# An antibody Fv against a Fusarium RanBP2-type domain

The surface this antibody covers is a patch of short strands and loops, where aromatic side chains lie beside lysines and acidic residues. It belongs to a RanBP2-type domain-containing protein from Fusarium. Every structure and outcome here is computed, and nothing is measured.

Target sequence: MAEKKPAPTIKVRDNLLYWKCNQTLQDNSTCGSFNEIKFNQCKDCKSRRGVGDDGTDAYGTKIAKLVSVNNTKGEELWQYNTEE

Starting design: VH: QVQLVQSGAEVKKPGASVKVSCKASGYDFLSSFISWVRQAPGQGIEWMGWINNNRGNTNYAQKVQGRVTMTTDRSTSTAYMDLRSLRSDDTAVYYCARDGVTRIGGAITFHKLAVWGQGTTVTVSS VL: DVVMTQSPLSLPVTLGQPASISCRSSQSLLLVLGTNYLNWFQQRPGQSPRRLIYKASNRSSGVPDRFSGSGSGTDFTLKISRVEAEDVGFYYCMQDYTPSYTFGGGTKVEIK

The predicted pose of the binder on its target:
Amino acid sequence: MAEKKPAPTIKVRDNLLYWKCNQTLQDNSTCGSFNEIKFNQCKDCKSRRGVGDDGTDAYGTKIAKLVSVNNTKGEELWQYNTEE
Amino acid sequence: QVQLVQSGAEVKKPGASVKVSCKASGYDFLSSFISWVRQAPGQGIEWMGWINNNRGNTNYAQKVQGRVTMTTDRSTSTAYMDLRSLRSDDTAVYYCARDGVTRIGGAITFHKLAVWGQGTTVTVSS
Amino acid sequence: DVVMTQSPLSLPVTLGQPASISCRSSQSLLLVLGTNYLNWFQQRPGQSPRRLIYKASNRSSGVPDRFSGSGSGTDFTLKISRVEAEDVGFYYCMQDYTPSYTFGGGTKVEIK
């Protein structure tokens, strides 16, 4: 069974409500904090949202992964798990 | 054991700048953040911003944006807060506090303003 | 900005009696999976603030068990089960739900 994933996109879907910070802390552990999608800095570890962070729905279910960030333009590419 | 020690009191005239230091000891300075807050006489506490001690990136409160610069010197484990174009309503006690989180062996430690410096009084008067 | 409103502003208390301080936020501080991003601080006269409670209900290290925090969403309470003379001072709530922290206006606790 091949997994079908759409192409990465800058679109923030209506159900992409939170992001989970997967940034490695300086002690090599993972942050794990959830943040509203409109904020690009983690409320706990203060890391900017980056490649490898998860996008989630209202229930914390992963629906996307952040795969590219252009810090100069502020553009973020999300890889969604499924088509809309 | 974990300590934040701040520089001494300052008296300034309007329009001047002040630079407050905050020396950390008892933990890995590069593993966390420093937040700066202030408290005017007889008033509540106002958060000013934080700095990532390792990378140097910052987040400033909107009220002081454009007038504040937060920096660190990793060789001395010291954070600095520089406030420019001082006004009389900048008279306050300025505090540094440890911020952020760390995780050791799966156990998370929530540092967010758990350890504070002793405070630095800055008086701005004609 | 998230506005934090405390009540009462002044709380005269009798030694040995319970005390309760309220904090209300202008938006929910409850994150997905149930975490409330609310902290309580004590400031004794002439001292730096001291964190008492984090994540609404967790006592910081060294904080006596007579202090407890409760509440969720927008309404939070700090309770002192039996007030002692050393509990005099100001108490502040703070939200850390947003990247920019905001504090409540404070509550003065004094012995009557």
């Amino acid at each position: 069974m091949a997994e079908k994933k759409p192409a990465p996109t800058i679109k923030v879907r209506d159900n992409l409500l939170y992001w989970k910070c997967n940034q490695t802390l300086q002690d090599n552990s993972t942050c794990g904090s959830f943040n509203e999608i409109k904020f690009n800095q983690c409320k706990d570890c203060k890391s900017r949202r980056g490649v490898g962070d998860d996008g989630t729905d209202a229930y914390g279910t992963k629906i996307a992964k952040l795969v590219s960030v252009n810090n100069t333009k502020g553009e973020e590419l999300w890889q969604y798990n499924t088509e809309e | 054991q974990v300590q934040l020690v701040q520089s001494g009191a300052e008296v300034k005239k309007p329009g001047a700048s002040v630079k407050v230091s905050c020396k950390a000891s008892g933990y890995d300075f590069l593993s966390s953040f420093i937040s700066w807050v202030r408290q005017a006489p007889g008033q509540g506490i106002e958060w000013m911003g934080w700095i990532n001690n390792n990378r140097g990136n910052t987040n400033y409160a909107q009220k002081v944006q454009g007038r504040v610069t937060m920096t660190t010197d990793r060789s001395t484990s010291t954070a600095y807060m520089d406030l420019r174009s001082l006004r009389s309503d900048d008279t306050a006690v300025y505090y540094c506090a440890r911020d952020g989180v760390t995780r050791i062996g799966g156990a998370i430690t929530f540092h967010k303003l758990a350890v504070w410096g002793q405070g630095t009084t800055v008086t701005v008067s004609s | 900005d998230v506005v934090m409103t405390q009540s009462p502003l002044s709380l005269p208390v009798t030694l040995g009696q319970p005390a309760s301080i309220s904090c209300r936020s202008s938006q929910s501080l409850l994150l997905v999976l149930g975490t409330n991003y609310l902290n309580w601080f004590q400031q004794r006269p002439g001292q730096s603030p001291r964190r008492l409670i984090y994540k609404a209900s967790n006592r910081s290290s060294g904080v006596p068990d007579r202090f407890s925090g409760s509440g969720s969403g927008t309404d939070f309470t700090l309770k002192i089960s039996r007030v002692e003379a050393e509990d005099v001072g100001f108490y502040y709530c703070m939200q850390d739900y947003t990247p920019s922290y905001t504090f409540g206006g404070g509550t003065k606790v004094e012995i009557k």

Numbering is sequential along each chain. Binder residues are marked VH or VL, and unmarked residues are the target's. Each mutant is built from the incumbent, the best design so far, and compared with it.

## VH V101I and VL Y37I/Y97L/T98K

Q: How do these edits to CDR-H3, L1 and L3 fare?

A: The mutant ranks worse. Previously, VH Val101 touches Asp44 and Cys45, VL Thr98 touches Phe39, and VL Tyr37 and Tyr97 hydrogen-bond to Asp44 and Glu36 respectively. Isoleucine and leucine cannot make those bonds, but the mutant's placement is too uncertain to assign blame.

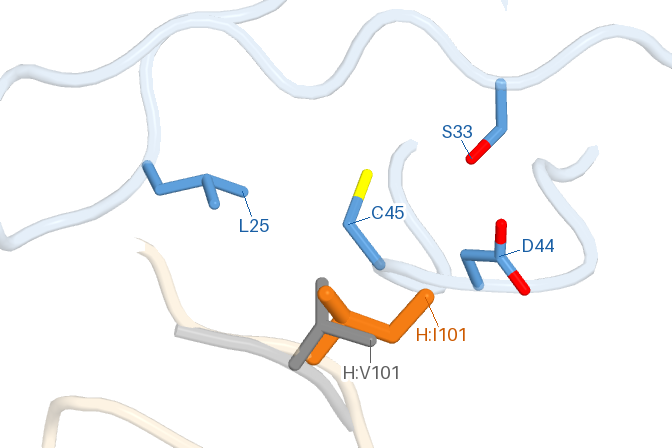
VH V101I, overlaid on the earlier pose near Asp44 and Cys45, with the old side chain gray, the new one orange and target residues blue. Throughout, dashed lines are the polar contacts of just the one model drawn; some don't hold up in repeat predictions, and the text doesn't count them.

## VH R103K

Q: What if lysine replaces this CDR-H3 arginine?

A: The edit is predicted to be tolerated, leaving the incumbent in place. Arginine hydrogen-bonds to the backbone of Thr30 and Cys31, whereas lysine lies along Leu25, Asp27 and Ser29. Either long, positive side chain seems to suit this loop.

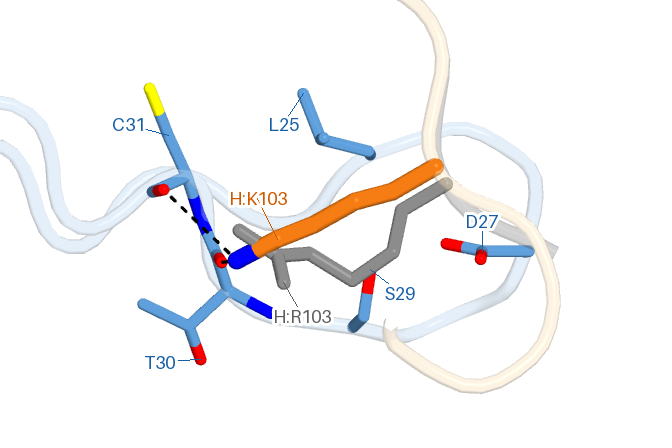
VH R103K beside Leu25, Asp27, Ser29, Thr30 and Cys31.

## VH R103K/I108T and VL V32P/P99V

Q: What happens when that edit comes with others in CDR-H3, L1 and L3?

A: The mutant ranks far better and becomes the incumbent. VL Pro32 keeps valine's contacts with Tyr18 and Phe34, while VL Val99 meets Gln41 and Lys43 in place of proline's Phe39. VH Lys103 now keeps arginine's backbone bonds, and VH position 108 stays off the target. Since VH R103K alone is neutral, the gain probably involves the other edits.

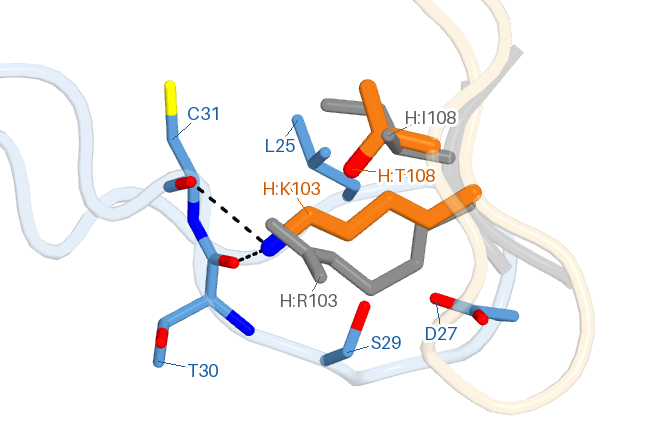
VH R103K/I108T, with Leu25, Thr30 and Cys31.

## VH W50F/D99N and VL L31F/V99A

Q: What do these edits across CDR-H2, H3, L1 and L3 do?

A: They are predicted to be severely damaging. No reliable complex emerges, so causes are uncertain. Asparagine cannot keep VH Asp99's salt bridge to Lys46. Smaller residues replace VH Trp50 and VL Val99, both against Gln41, and a ring replaces VL Leu31 beside Tyr18 and Phe34.

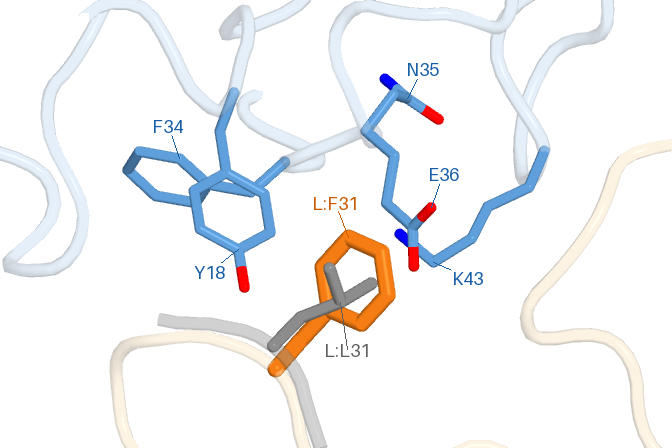
VL L31F near Tyr18, Phe34 and Lys43.

## VH N54Y

Q: What is the effect of tyrosine at this CDR-H2 position?

A: The mutant ranks about level, and the incumbent stays. Neither side chain consistently reaches the target, which probably explains the indifference.

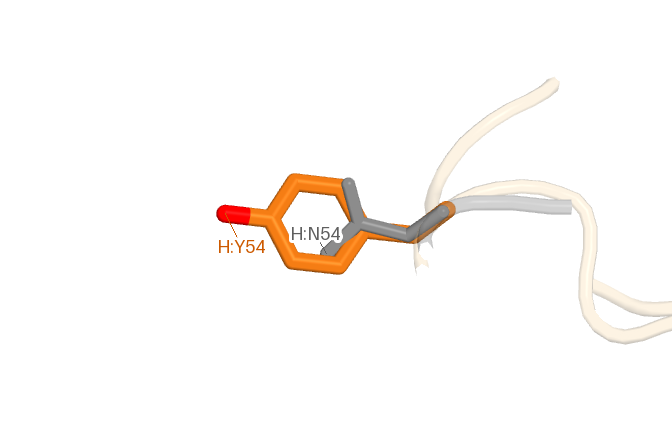
VH N54Y, with no target residue near enough to draw.

## VH K112R and VL L31N/L33Y

Q: How does this combination in CDR-H3 and L1 compare?

A: It is expected to be a much weaker binder. In the incumbent, VH Lys112 pairs with Asp44 and both VL leucines rest against Phe34. Arginine keeps the charge, so altered hydrophobic packing is a plausible cause, but the model finds no dependable pose to check.

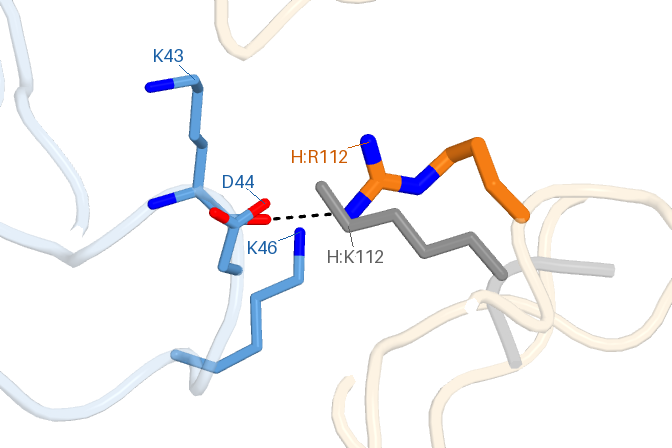
VH K112R beside Lys43, Asp44 and Lys46.

## VH F33Y/W50D and VL Y101W

Q: What follows from changing these aromatics in CDR-H1, H2 and L3?

A: The mutant is far less likely to bind, by the model. VH Asp50 gains a salt bridge to Lys46 but gives up tryptophan's packing against Gln41 and Lys46. VL Trp101 loses tyrosine's hydrogen bond to Lys46, and VH Tyr33 loses Cys45. The added charge pair apparently cannot offset these losses.

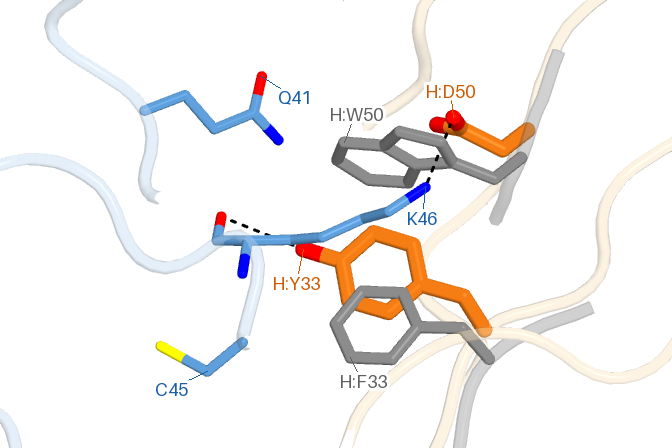
VH F33Y/W50D around Gln41, Cys45 and Lys46.

## VH K103Y

Q: How does an aromatic side chain do at this CDR-H3 site?

A: It ranks worse. Tyrosine touches Leu25, Ser29 and Cys31 without lysine's backbone hydrogen bonds. Lysine also lacks those in the single VH R103K mutant at no cost, so charge or flexibility may matter more.

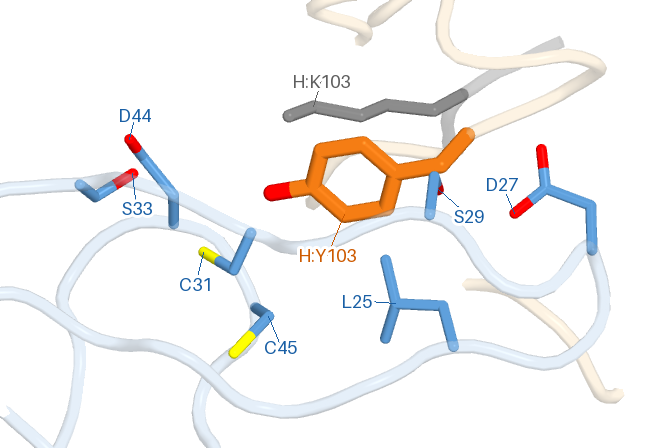
VH K103Y near Leu25, Ser29 and Cys31.

## VH F33T

Q: What if threonine replaces this CDR-H1 phenylalanine?

A: The edit is predicted to be highly advantageous and is carried forward. Threonine keeps contact with Lys46 and lets go of Cys45. Meanwhile, VH Asn52 gains a hydrogen bond to the Lys46 backbone, and VH Asn57 one to Gln41. Removing the ring may let CDR-H2 settle closer, outweighing contacts lost at Lys43 and Asp44.

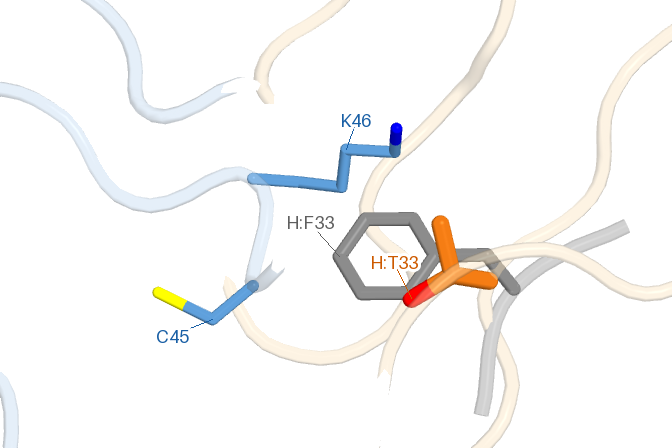
VH F33T beside Cys45 and Lys46.

## VH K112W

Q: What does tryptophan do in place of this CDR-H3 lysine?

A: The mutant ranks far worse. Tryptophan touches Asp44 and bonds to its backbone, but the salt bridge is gone, and VL Pro32 loses Phe34 and Tyr59. Lysine's pairing with Asp44 seems worth its proximity to the similarly charged Lys46.

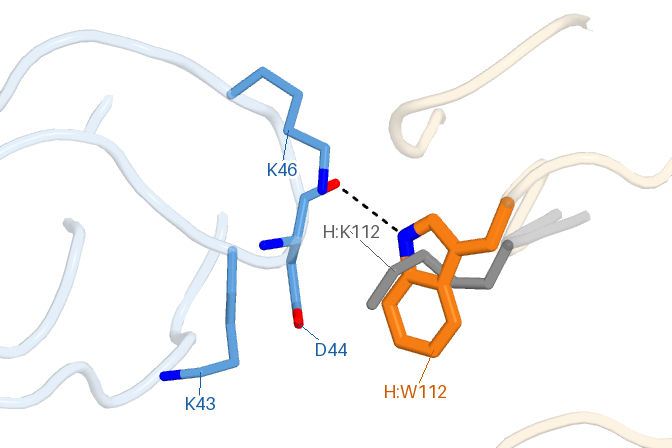
VH K112W with Lys43, Asp44 and Lys46.

## VH I104L and VL L33N/Y97S

Q: How do these changes to CDR-H3, L1 and L3 turn out?

A: The mutant is expected to be a stronger binder and becomes the incumbent. VL Ser97 gives up tyrosine's hydrogen bonds to Tyr18 and Glu36, but VL Gln27 now bonds to Glu36. VL Asn33 still touches Phe34, and VH Leu104 loses a backbone bond to Asp27. These exchanges do not clearly explain the gain or single out an edit.

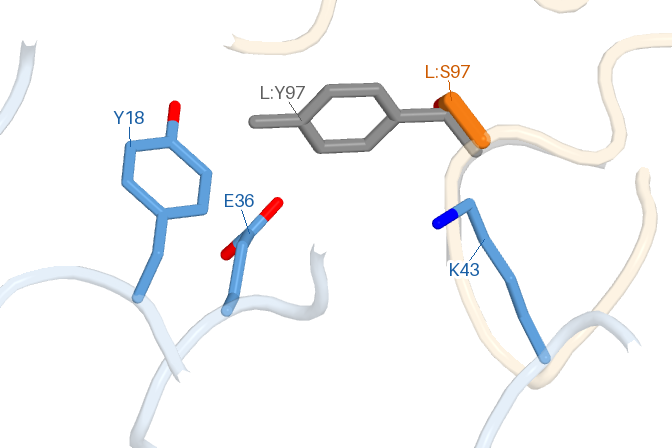
VL Y97S near Tyr18, Glu36 and Lys43.

## VH N52D/T102P and VL P32L/D96G

Q: What comes of these edits in CDR-H2, H3, L1 and L3?

A: Binding becomes far less likely, by the model, and the pose is unresolved. Beforehand, VH Asn52 bonds to the Lys46 backbone, VH Thr102 touches Gln26, VL Pro32 meets Tyr18 and Phe34, and VL Asp96 grazes Lys43. Moving prolines and adding glycine could reshape the loops, though no cause is isolated.

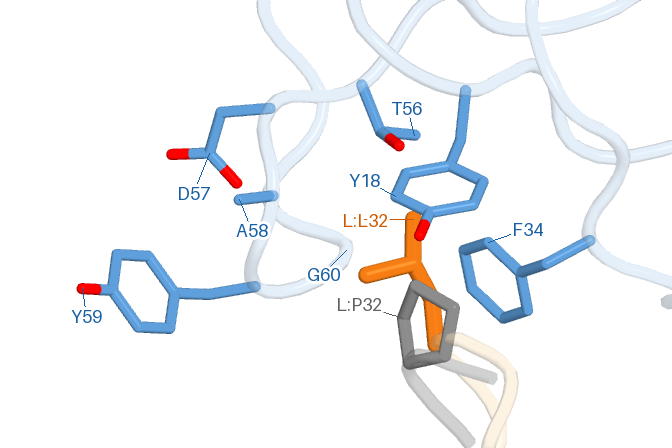
VL P32L, overlaid on the earlier pose near Tyr18, Phe34 and Gly60.

## VL Y101R

Q: What if this CDR-L3 tyrosine becomes arginine?

A: The edit is predicted to be very damaging. Tyrosine hydrogen-bonds to Lys46, whereas arginine bonds to the Lys43 backbone and puts positive charge near Lys46. Both the lost bond and repulsion may contribute.

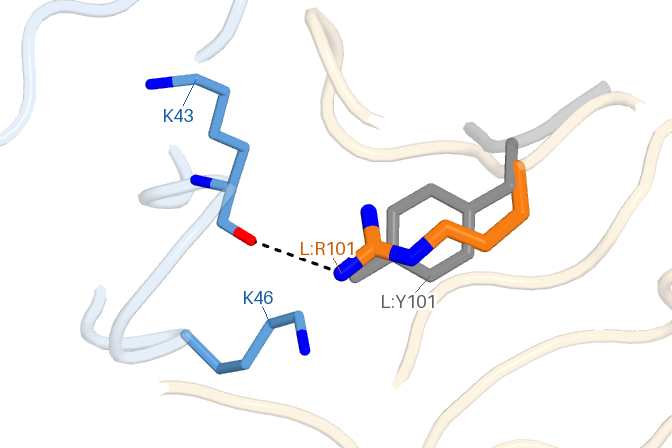
VL Y101R beside Lys43 and Lys46.

## VL S97P

Q: How does proline fare at this CDR-L3 position?

A: It ranks far worse. Both residues only brush Lys43, so contacts do not explain the drop. Proline may constrain the loop's backbone unfavorably.

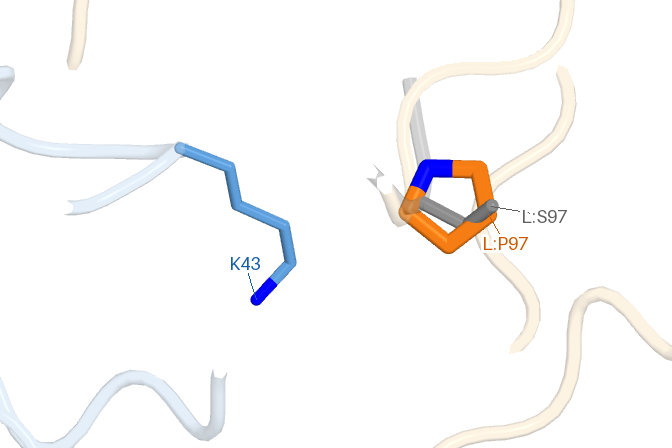
VL S97P near Lys43.

## VH N57T/T58Q/F110Y

Q: What is the result of these CDR-H2 and H3 edits?

A: They are predicted to be tolerated, and the incumbent remains. VH Thr57 keeps asparagine's bond to the Lys46 backbone but loses Gln41 and Arg48. VH Gln58 retains a backbone bond to Gln41, and VH position 110 stays peripheral. New bonds from VH Arg55 to Thr24 and Ser47 may compensate for the losses.

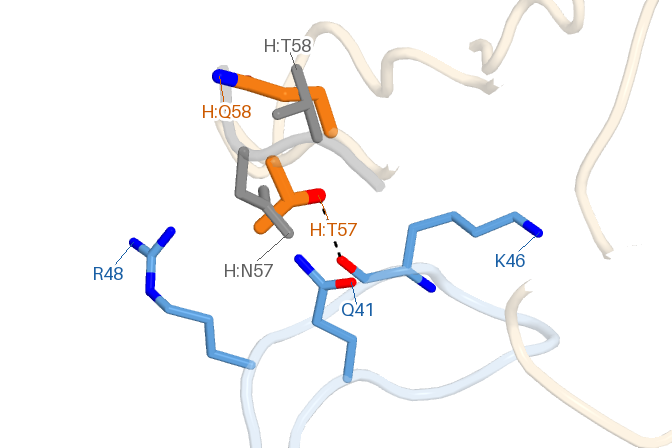
VH N57T/T58Q with Gln41, Lys46 and Arg48.

## VH N57M/N59Y/V101A/T102Y

Q: How does this set in the same loops compare?

A: The mutant is expected to be a weaker binder. VH Met57 touches Ser47 but makes none of asparagine's hydrogen bonds, and VH Asn52 and Thr58 lose theirs too. VH Ala101 loses Cys45, VH Tyr102 leaves Gln26, and VH Tyr59 only skims the target. The thinner CDR-H2 network is one possible cause.

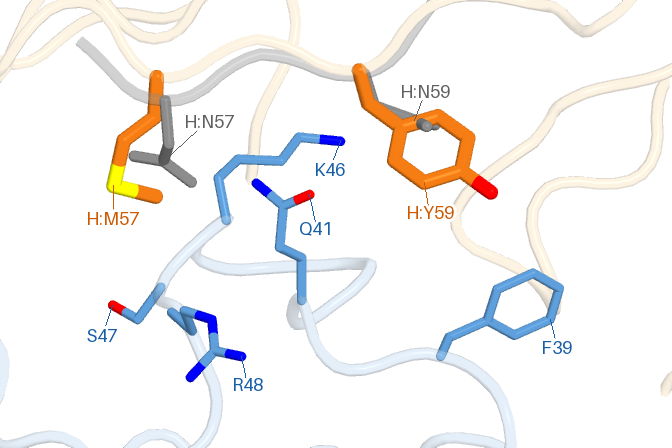
VH N57M/N59Y near Phe39, Gln41, Lys46 and Ser47.

## VH N59Y/F110M/K112H and VL V99M

Q: What do these edits in CDR-H2, H3 and L3 produce?

A: The mutant ranks worse. VL Met99 keeps valine's contacts with Phe39, Gln41 and Lys43, while VH Tyr59 and Met110 remain marginal. VH His112 trades the Asp44 salt bridge for backbone bonds, and VH Val101 loses its backbone bond to Asp44. This echoes VH K112W, although the edits cannot be separated.

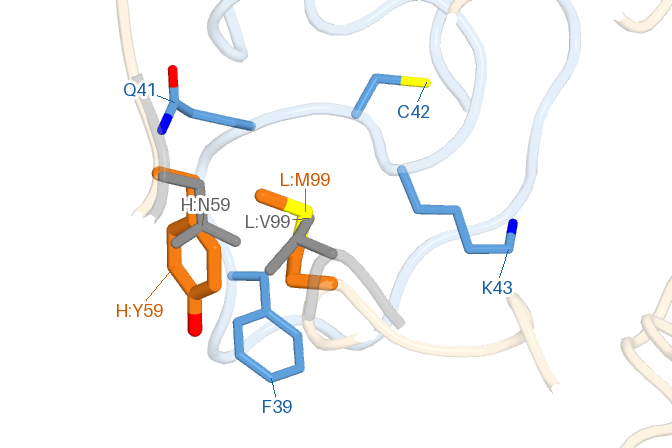
VL V99M and VH N59Y near Phe39, Gln41 and Lys43.

## What this target wants

The best design carries VH F33T/R103K/I104L/I108T and VL V32P/L33N/Y97S/P99V. It ranks far better than the start, with a confidently predicted interface.

Final design: VH: QVQLVQSGAEVKKPGASVKVSCKASGYDFLSSTISWVRQAPGQGIEWMGWINNNRGNTNYAQKVQGRVTMTTDRSTSTAYMDLRSLRSDDTAVYYCARDGVTKLGGATTFHKLAVWGQGTTVTVSS VL: DVVMTQSPLSLPVTLGQPASISCRSSQSLLLPNGTNYLNWFQQRPGQSPRRLIYKASNRSSGVPDRFSGSGSGTDFTLKISRVEAEDVGFYYCMQDSTVSYTFGGGTKVEIK

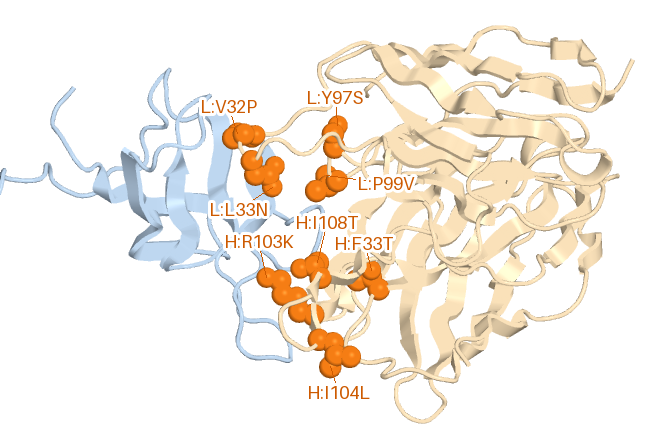
The final complex, target pale blue and binder pale orange, with side chains changed from the start as orange spheres.

The predictions favor an interface centered on Lys46 and Asp44. Lys46 meets an acid at VH Asp99, an aromatic face at VH Trp50 and a hydrogen-bonding ring at VL Tyr101. Threonine is preferred to phenylalanine at VH 33, with polar VH Asn52 and Asn57 reaching the Lys46 backbone. Asp44 pairs with the positive VH Lys112 and hydrogen-bonds to VL Tyr37.

Around this center, the favored design places nonpolar VL Leu31 and Pro32 against Tyr18 and Phe34, VL Val99 against Phe39, Gln41 and Lys43, and a flexible positive residue at VH 103. Several of these preferences rest only on contacts and combined edits. Single edits give the clearest predicted warnings: avoid tryptophan at VH 112, arginine at VL 101, proline at VL 97 and, less severely, tyrosine at VH 103.